The target was ribosomal RNA small subunit methyltransferase G from Bacillota.

Target sequence: MSKNLTFAELIKQGGQELNLNLDKKAVLLFETYKDLLLEWNQRINLTSITDVNEIAIKHFLDSLIILGEIEVKVQCRVVDIGTGAGFPGIPLKIARPDLNVVLVDSLQKRVAFLREVIDKLQLKNIEVYHGRAEELGHYPEFRESFDLAVARAVAKMPVLVEYNLPFVRVGGQFVAFKGPESDEEVKLAANAVFELGAELEEAKETYLPFIGDRRSLIIYRKTKHTPPKYPRRPGLPEKKPLGV

Starting minibinder sequence: PSEIARRVTANPKLMEHLGALFRDEDEDDDEDARLRSMQDIAAAWGVNGVTLDDYRYIKGVIAELNQ

Backbone model:
């Protein structure tokens, strides 16, 4: 089915399956982003996925599933911790130009790529910071200043919540993009989530367009301030996951 | 202590955050990298010019507070 569709058709039709009406401008921006990703991936390792159809589905549409599942308010201030090649932050910005996005990554080569994408796509109200979550989460500019934190990362959930929840304002949300086996990670993180000032709001199961791969969106609500001792120093969250 | 070290240590919120990041002493840590980290965080809190001597003094204060 998807093998006979162009990249543009995959983005447009996959968006429709997610109840998104991506206009011609958004589709063109996704095409340019795909071209930049493939070009830079020849020099730096941004992604193991180089098939055009898989980029459309497993990176771009995968990044957009949140927009079909939760309300993201107009002009929402969003942080994407450990954004890598820009997922999910840049696809979200393309689909929702009104969002105010901050991208964080610790690798200078990826930061350079992200800045080129923002420049070439002429995206406004989106910034890239080179740094580690463990340090930036203690900066007054960032700490508890975002409506929404998003992460699509491989880290265990107790680690992921320590990286993200300190950035979320009281009343805001953190959404983790996980695969089909999230129940154990949710249980593993329960102590960490409580200690960080949050609670589990919902675990939503959803499916990728075309291929039907299962995904989970794990939604946490920030209900109290995170104690100043979190996030702990660089490396410690991964070495000794909080609450485990 | 320098005036900069005094400004840092007199800010209780900043010291709580520095305590979180610099509490553990690991003699294998790269001191230059840790100094730059403290400089960046202090600057984010409005205090510029942390020197290596300031860094060492502030770490000493953190260690005493955590005892």
């Amino acid at each position: 089915m998807s093998k006979n569709l162009t990249f543009a058709e995959l983005i447009k039709q996959g968006g429709q399956e997610l109840n998104l009406n991506l206009d011609k401008k958004a589709v063109l921006l996704f095409e340019t982003y795909k071209d930049l990703l493939l070009e830079w991936n020849q020099r730096i390792n941004l992604t193991s996925i180089t098939d055009v159809n898989e980029i459309a589905i497993k990176h771009f549409l995968d990044s957009l599933i949140i927009l079909g599942e939760i309300e993201v308010k107009v002009q929402c201030r969003v942080v994407d911790i450990g954004t890598g090649a820009g997922f999910p932050g840049i696809p979200l910005k393309i689909a929702r130009p009104d969002l105010n996005v901050v991208l964080v990554d610790s690798l200078q080569k990826r930061v350079a790529f992200l800045r080129e994408v923002i420049d070439k796509l002429q995206l406004k109200n989106i910034e890239v910071y080179h740094g580690r979550a463990e340090e930036l989460g203690h900066y007054p500019e960032f700490r508890e200043s975002f409506d929404l934190a998003v992460a699509r990362a491989v880290a265990k959930m107790p680690v992921l919540v320590e990286y993200n929840l300190p950035f979320v304002r009281v009343g805001g949300q953190f959404v983790a993009f996980k695969g089909p086996e999230s129940d154990e990670e949710v249980k593993l993180a329960a102590n960490a989530v409580f200690e960080l000032g949050a609670e589990l709001e919902e675990a939503k199961e959803t499916y990728l367009p075309f291929i039907g791969d299962r995904r989970s969106l794990i939604i946490y609500r920030k209900t109290k301030h995170t104690p100043p001792k979190y996030p702990r120093r660089p490396g410690l969250p991964e070495k000794k996951p909080l609450g485990v | 202590p320098s005036e900069i070290a005094r400004r840092v240590t007199a800010n209780p919120k900043l010291m709580e955050h520095l305590g979180a990041l610099f509490r553990d002493e690991d003699e294998d840590d790269d001191e230059d990298a840790r100094l730059r980290s403290m400089q960046d965080i202090a600057a984010a809190w409005g205090v510029n010019g942390v020197t290596l001597d300031d860094y060492r003094y502030i770490k000493g204060v953190i260690a005493e507070l955590n005892q």

Every verdict on binding came from assessing a predicted interface, so structures and outcomes alike were computed, not measured.

The first trial made the change p.Ala20Ile in the binder's second helix, where alanine rested against the target's Lys229. This was predicted to weaken binding greatly. The binder could no longer be placed reliably on the target, so there were no new contacts to interpret. Isoleucine may have been too bulky for a spot where the helix came close to the target. The starting design remained the incumbent.

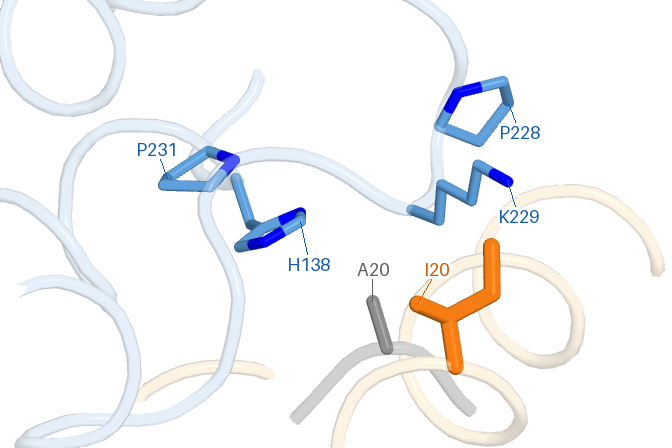
The p.Ala20Ile change, with the old side chain in gray, the new one in orange, and target residues His138, Pro228, Lys229 and Pro231 in blue. In every panel, a dashed line is a polar contact in that particular model; the text counts only contacts that most of the models share.

Trial 2 tested p.Leu21Arg at the next position, where leucine lay against the target's His138 and Arg233. Predicted binding fell sharply, and the change was dropped. The model gave no trustworthy arrangement of the complex, but a positive charge brought close to Arg233 would plausibly have been repelled.

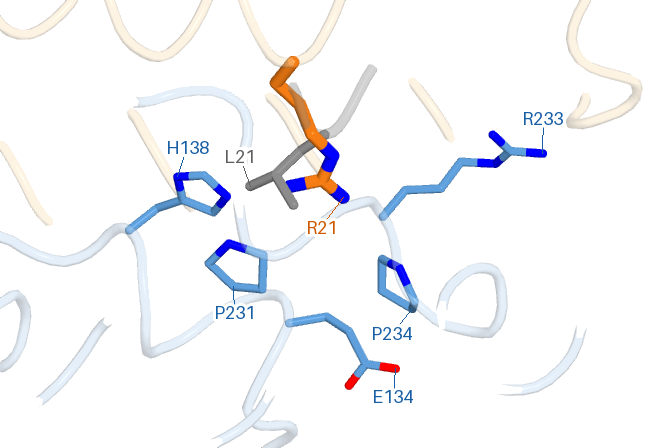
The p.Leu21Arg change with target residues Glu134, His138, Pro231, Arg233 and Pro234.

In trial 3, p.Asp40Arg replaced an aspartate in the binder's third helix that only grazed the target's Tyr139. The change was predicted to strengthen binding greatly, and this variant became the incumbent. Arg40 formed a salt bridge with the target's Glu135, so reversing the charge probably turned an unfavorable pairing of acids into an attraction. Elsewhere, the binder's Arg23 settled against the target's Lys229, and both it and Asp24 gained backbone hydrogen bonds to the target's Arg233. The binder's Leu21 lost contact with the target's His138.

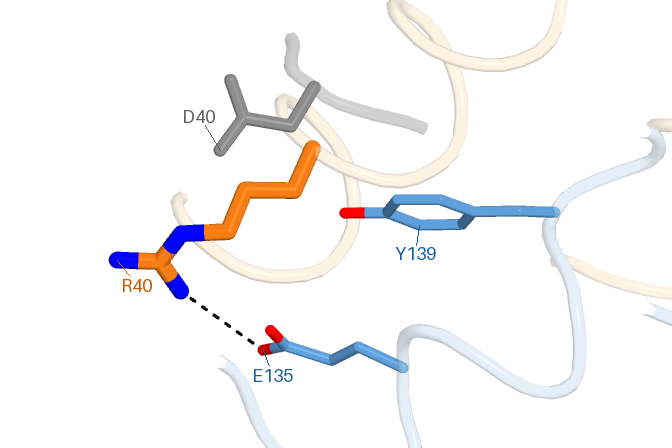
The p.Asp40Arg change with target residues Glu135 and Tyr139.

With Arg40 carried forward, trial 4 introduced p.Glu25Val in a binder loop, where glutamate brushed the target's Arg233. Predicted binding was essentially unchanged, and the incumbent stayed. Valine made equally little contact, which suggested that neither side chain contributed much there.

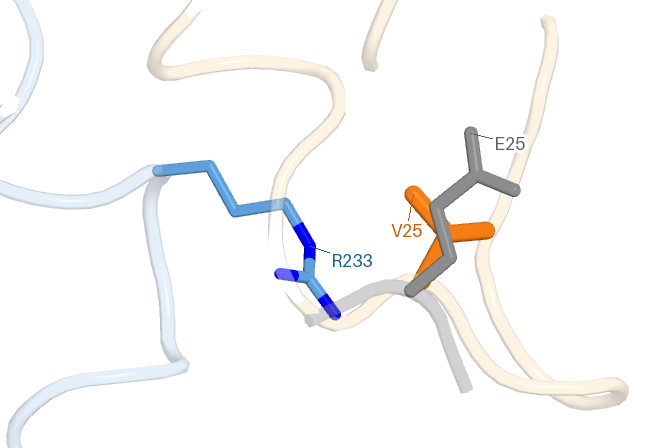
The p.Glu25Val change beside target residue Arg233.

Trial 5 made p.Leu21Ser, removing a leucine that now only skimmed the target's Arg233. The variant was predicted to bind far more weakly and was set aside. Serine formed a hydrogen bond to the target's His138, but the binder's Arg23 lost its backbone hydrogen bond to Arg233, and its Ser37 no longer pressed against the target's Glu135. A close approach of like charges, between the binder's Arg34 and the target's Arg233, also disappeared. Leucine's nonpolar bulk may have supported the surrounding interface in a way that a small polar group could not.

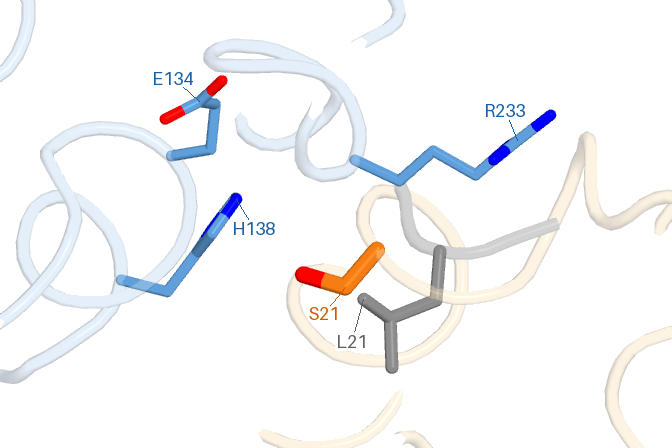
The p.Leu21Ser change with target residues Glu134, His138 and Arg233.

Trial 6, p.Asp24Glu, lengthened a binder loop residue that had a backbone hydrogen bond to the target's Arg233. It made no appreciable difference to predicted binding, so Asp24 was retained. Glutamate kept that bond, formed a salt bridge with the target's Arg232 and touched its Leu236. These added contacts did not explain the flat result.

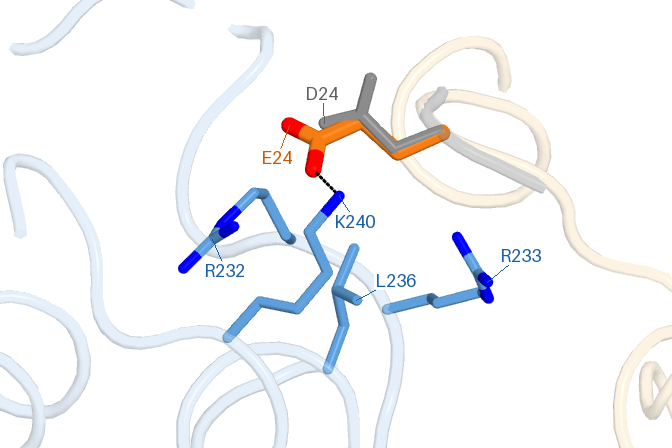
The p.Asp24Glu change with target residues Arg232, Arg233, Leu236 and Lys240.

In trial 7, p.His17Thr altered the binder's second helix, where histidine hydrogen-bonded to the target's His138 and nestled among His138, Arg143 and Pro228. A large loss of binding was predicted, and the incumbent held. Threonine touched only His138, without the hydrogen bond, probably because it was too short to fill the ring's place. The binder's Leu21 regained contact with His138, but its Arg23 lost its hold on the target's Lys229 and Arg233, and its Ser37 lost packing against the target's Glu135.

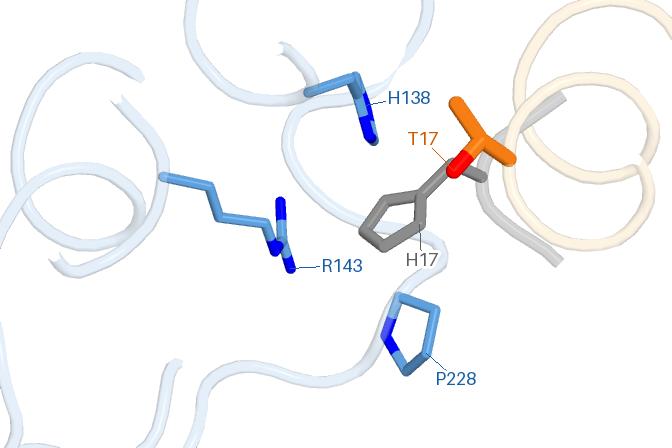
The p.His17Thr change with target residues His138, Arg143 and Pro228.

Trial 8 tested p.Leu21Phe, exchanging the leucine that lightly touched the target's Arg233 for an aromatic residue. This was predicted to weaken binding severely, and leucine stayed. No dependable binding position emerged. With arginine and serine also disfavored, the site seemed to require leucine's size and shape as well as its nonpolar character.

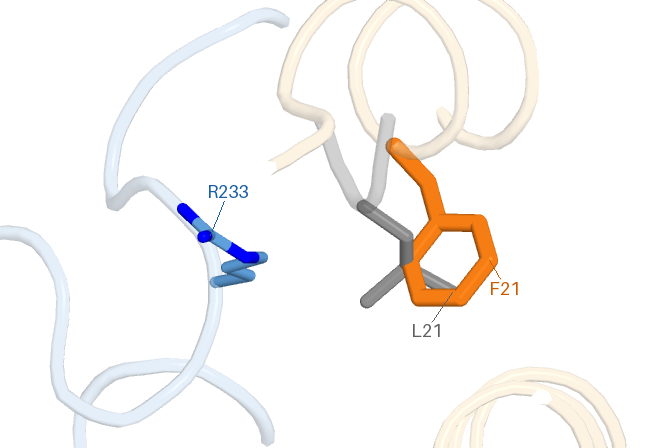
The p.Leu21Phe change beside target residue Arg233.

Trial 9 brought p.Arg23Val to the binder's loop, where arginine leaned on the target's Lys229 and made a backbone hydrogen bond to its Arg233. The change was predicted to strengthen binding, giving a new incumbent with both Val23 and Arg40. Valine preserved the backbone bond and lay against the target's Arg232 instead of Lys229. Removing a positive charge beside this basic stretch probably eased repulsion, while a compact nonpolar group could suit the hydrocarbon portion of Arg232.

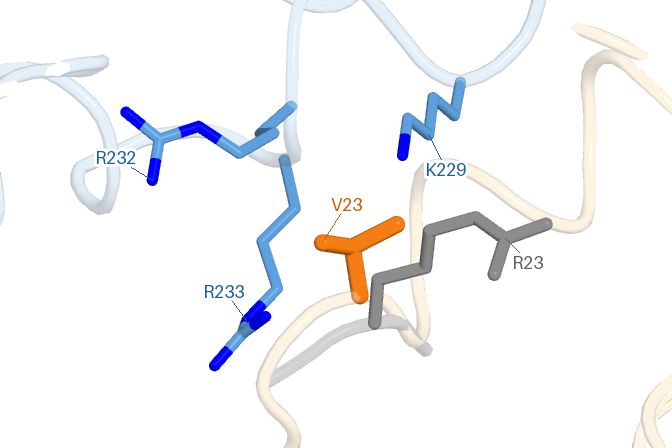
The p.Arg23Val change with target residues Lys229, Arg232 and Arg233.

In trial 10, p.Ala20Val enlarged the alanine that sat against the target's Lys229. Modelled binding weakened, and the change was not kept. Valine reached the target's His138 as well as Lys229, but the target's Arg232 lost both its contact with the binder's Val23 and a salt bridge it had with Asp24 in the incumbent. As with isoleucine, a branched side chain may have crowded this spot and disturbed the fit nearby.

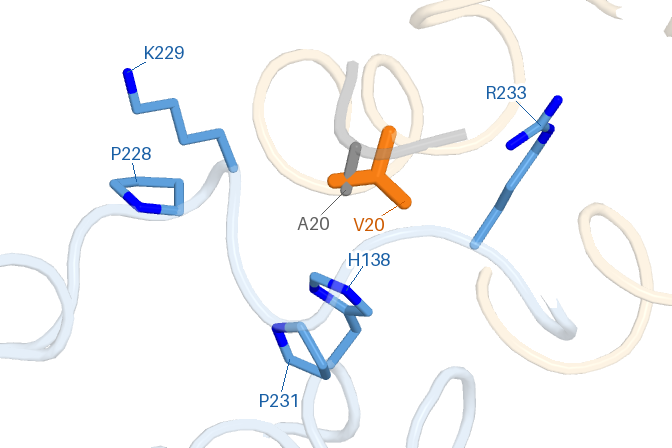
The p.Ala20Val change with target residues His138, Pro228, Lys229, Pro231 and Arg233.

Trial 11, p.His17Tyr, replaced the histidine that hydrogen-bonded to the target's His138 and also contacted its Arg143 and Pro228. The prediction was for weaker binding, so His17 remained. Tyrosine touched the same residues but hydrogen-bonded to Arg143 instead, and the binder's Ile41 gained contact with the target's Glu135. Both tyrosine and threonine gave up the bond to His138, suggesting that it mattered, while the packing of tyrosine's ring may have limited the damage.

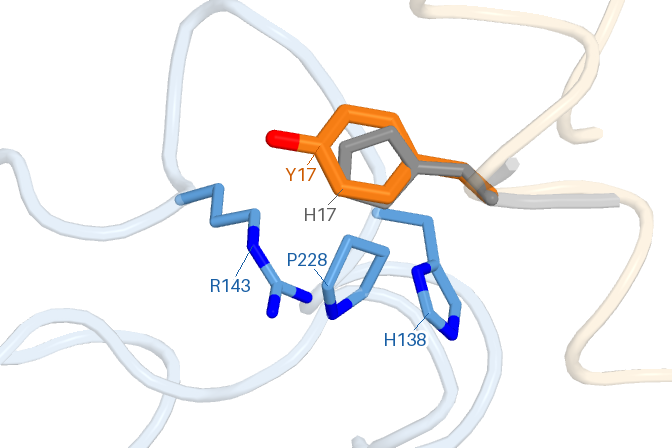
The p.His17Tyr change with target residues His138, Arg143 and Pro228.

Trial 12 made p.Asp29Ser at a binder loop position that formed a salt bridge with the target's Arg233. Predicted binding held about level, leaving the incumbent in place. Serine scarcely reached Arg233, and the binder's Asp24 switched its salt bridge from the target's Arg232 to Lys240. Charge pairs along this loop may have been individually weak, as they often are when exposed to water.

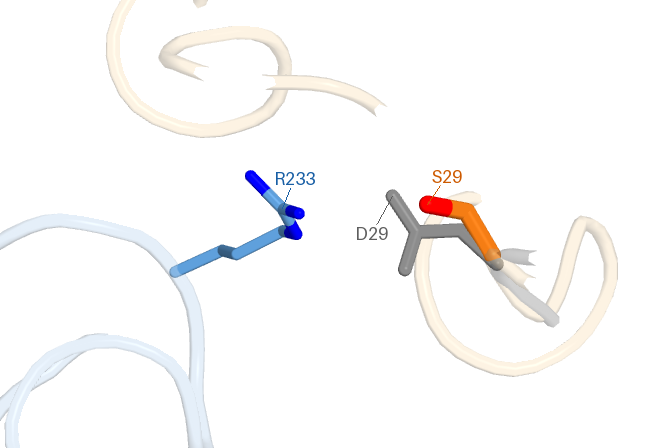
The p.Asp29Ser change beside target residue Arg233.

In trial 13, p.Arg40Lys exchanged the arginine paired with the target's Glu135 for another basic residue. The two designs were predicted to bind about equally well, and Arg40 was kept. Lysine maintained the salt bridge and also rested against Glu135, which suggested that positive charge mattered more than the shape carrying it.

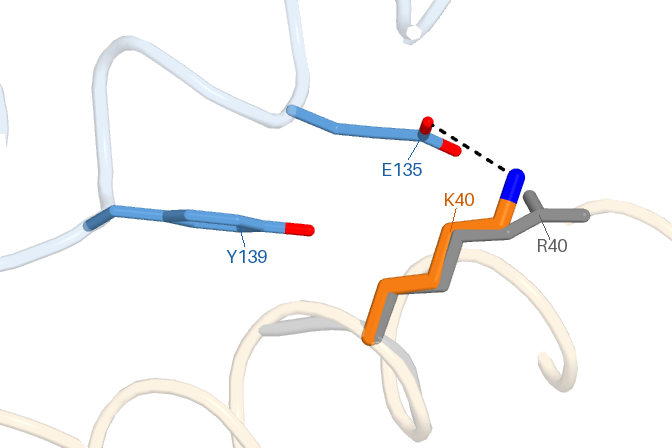
The p.Arg40Lys change with target residues Glu135 and Tyr139.

Trial 14 tested p.Asp26Asn, neutralizing a binder loop aspartate that formed a salt bridge with the target's Lys239. This was predicted neither to strengthen nor to weaken binding appreciably, and the incumbent stood. Asparagine found no lasting partner, and the binder's Asp29 lost its salt bridge to the target's Arg233. Other loop residues possibly compensated: Asp24 paired with the target's Lys240, while Glu27 touched the target's Leu236 and gained a backbone hydrogen bond to Lys239.

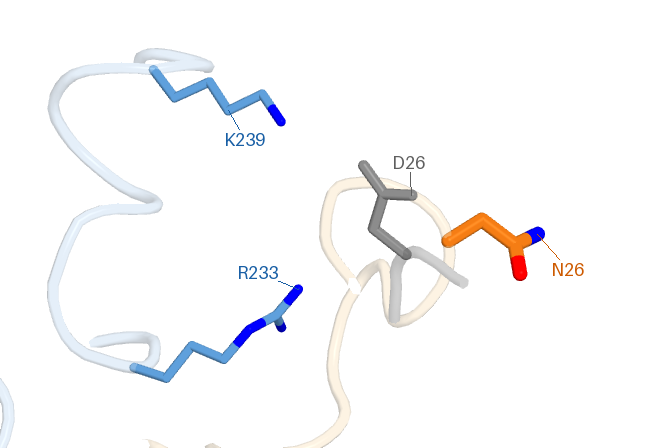
The p.Asp26Asn change with target residues Arg233 and Lys239.

Trial 15, p.Asp26Ile, put a nonpolar side chain in place of the same aspartate, the partner of the target's Lys239. Predicted binding stayed much the same, and the change was not adopted. Isoleucine lay against the target's Lys240 instead. Taken with the asparagine result, this implied that the salt bridge to Lys239 was dispensable.

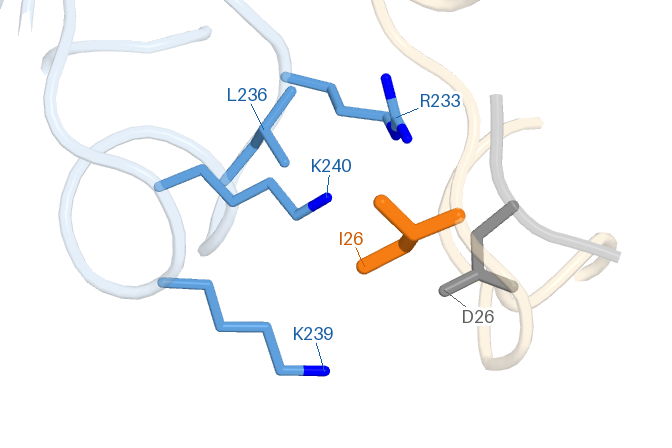
The p.Asp26Ile change with target residues Arg233, Leu236, Lys239 and Lys240.

The best design overall was p.Arg23Val/p.Asp40Arg. Its interface was modelled with confidence, and it was predicted to bind far more strongly than the starting design.

Final sequence: PSEIARRVTANPKLMEHLGALFVDEDEDDDEDARLRSMQRIAAAWGVNGVTLDDYRYIKGVIAELNQ

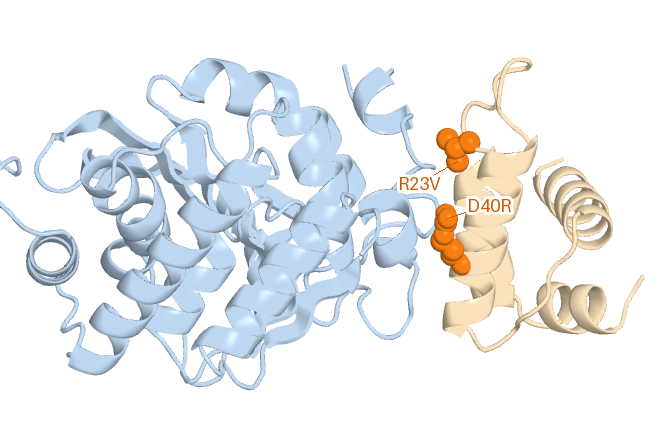
The whole final complex, with the target in pale blue, the binder in pale orange and the side chains of p.Arg23Val/p.Asp40Arg as orange spheres.

For this target, the predictions favored a closely fitted second helix in the binder: histidine at position 17 to hydrogen-bond with the target's His138, a small alanine at 20 against its Lys229, and leucine at 21 beside its Arg233. In the third helix they favored a positive charge at 40, either arginine or lysine, opposite the target's Glu135. The binder's Ser37, Ile41, Ala44 and Trp45 also met the target between Glu135 and Pro140, although their roles went untested.

In the binder's loop, the predictions preferred compact, nonpolar valine to arginine at 23, and tolerated the individual changes tried at 24, 25, 26 and 29. They argued against larger, branched residues at 20, against charged, small polar or aromatic replacements at 21, against an acid at 40, and against giving up the hydrogen bond between the binder's His17 and the target's His138.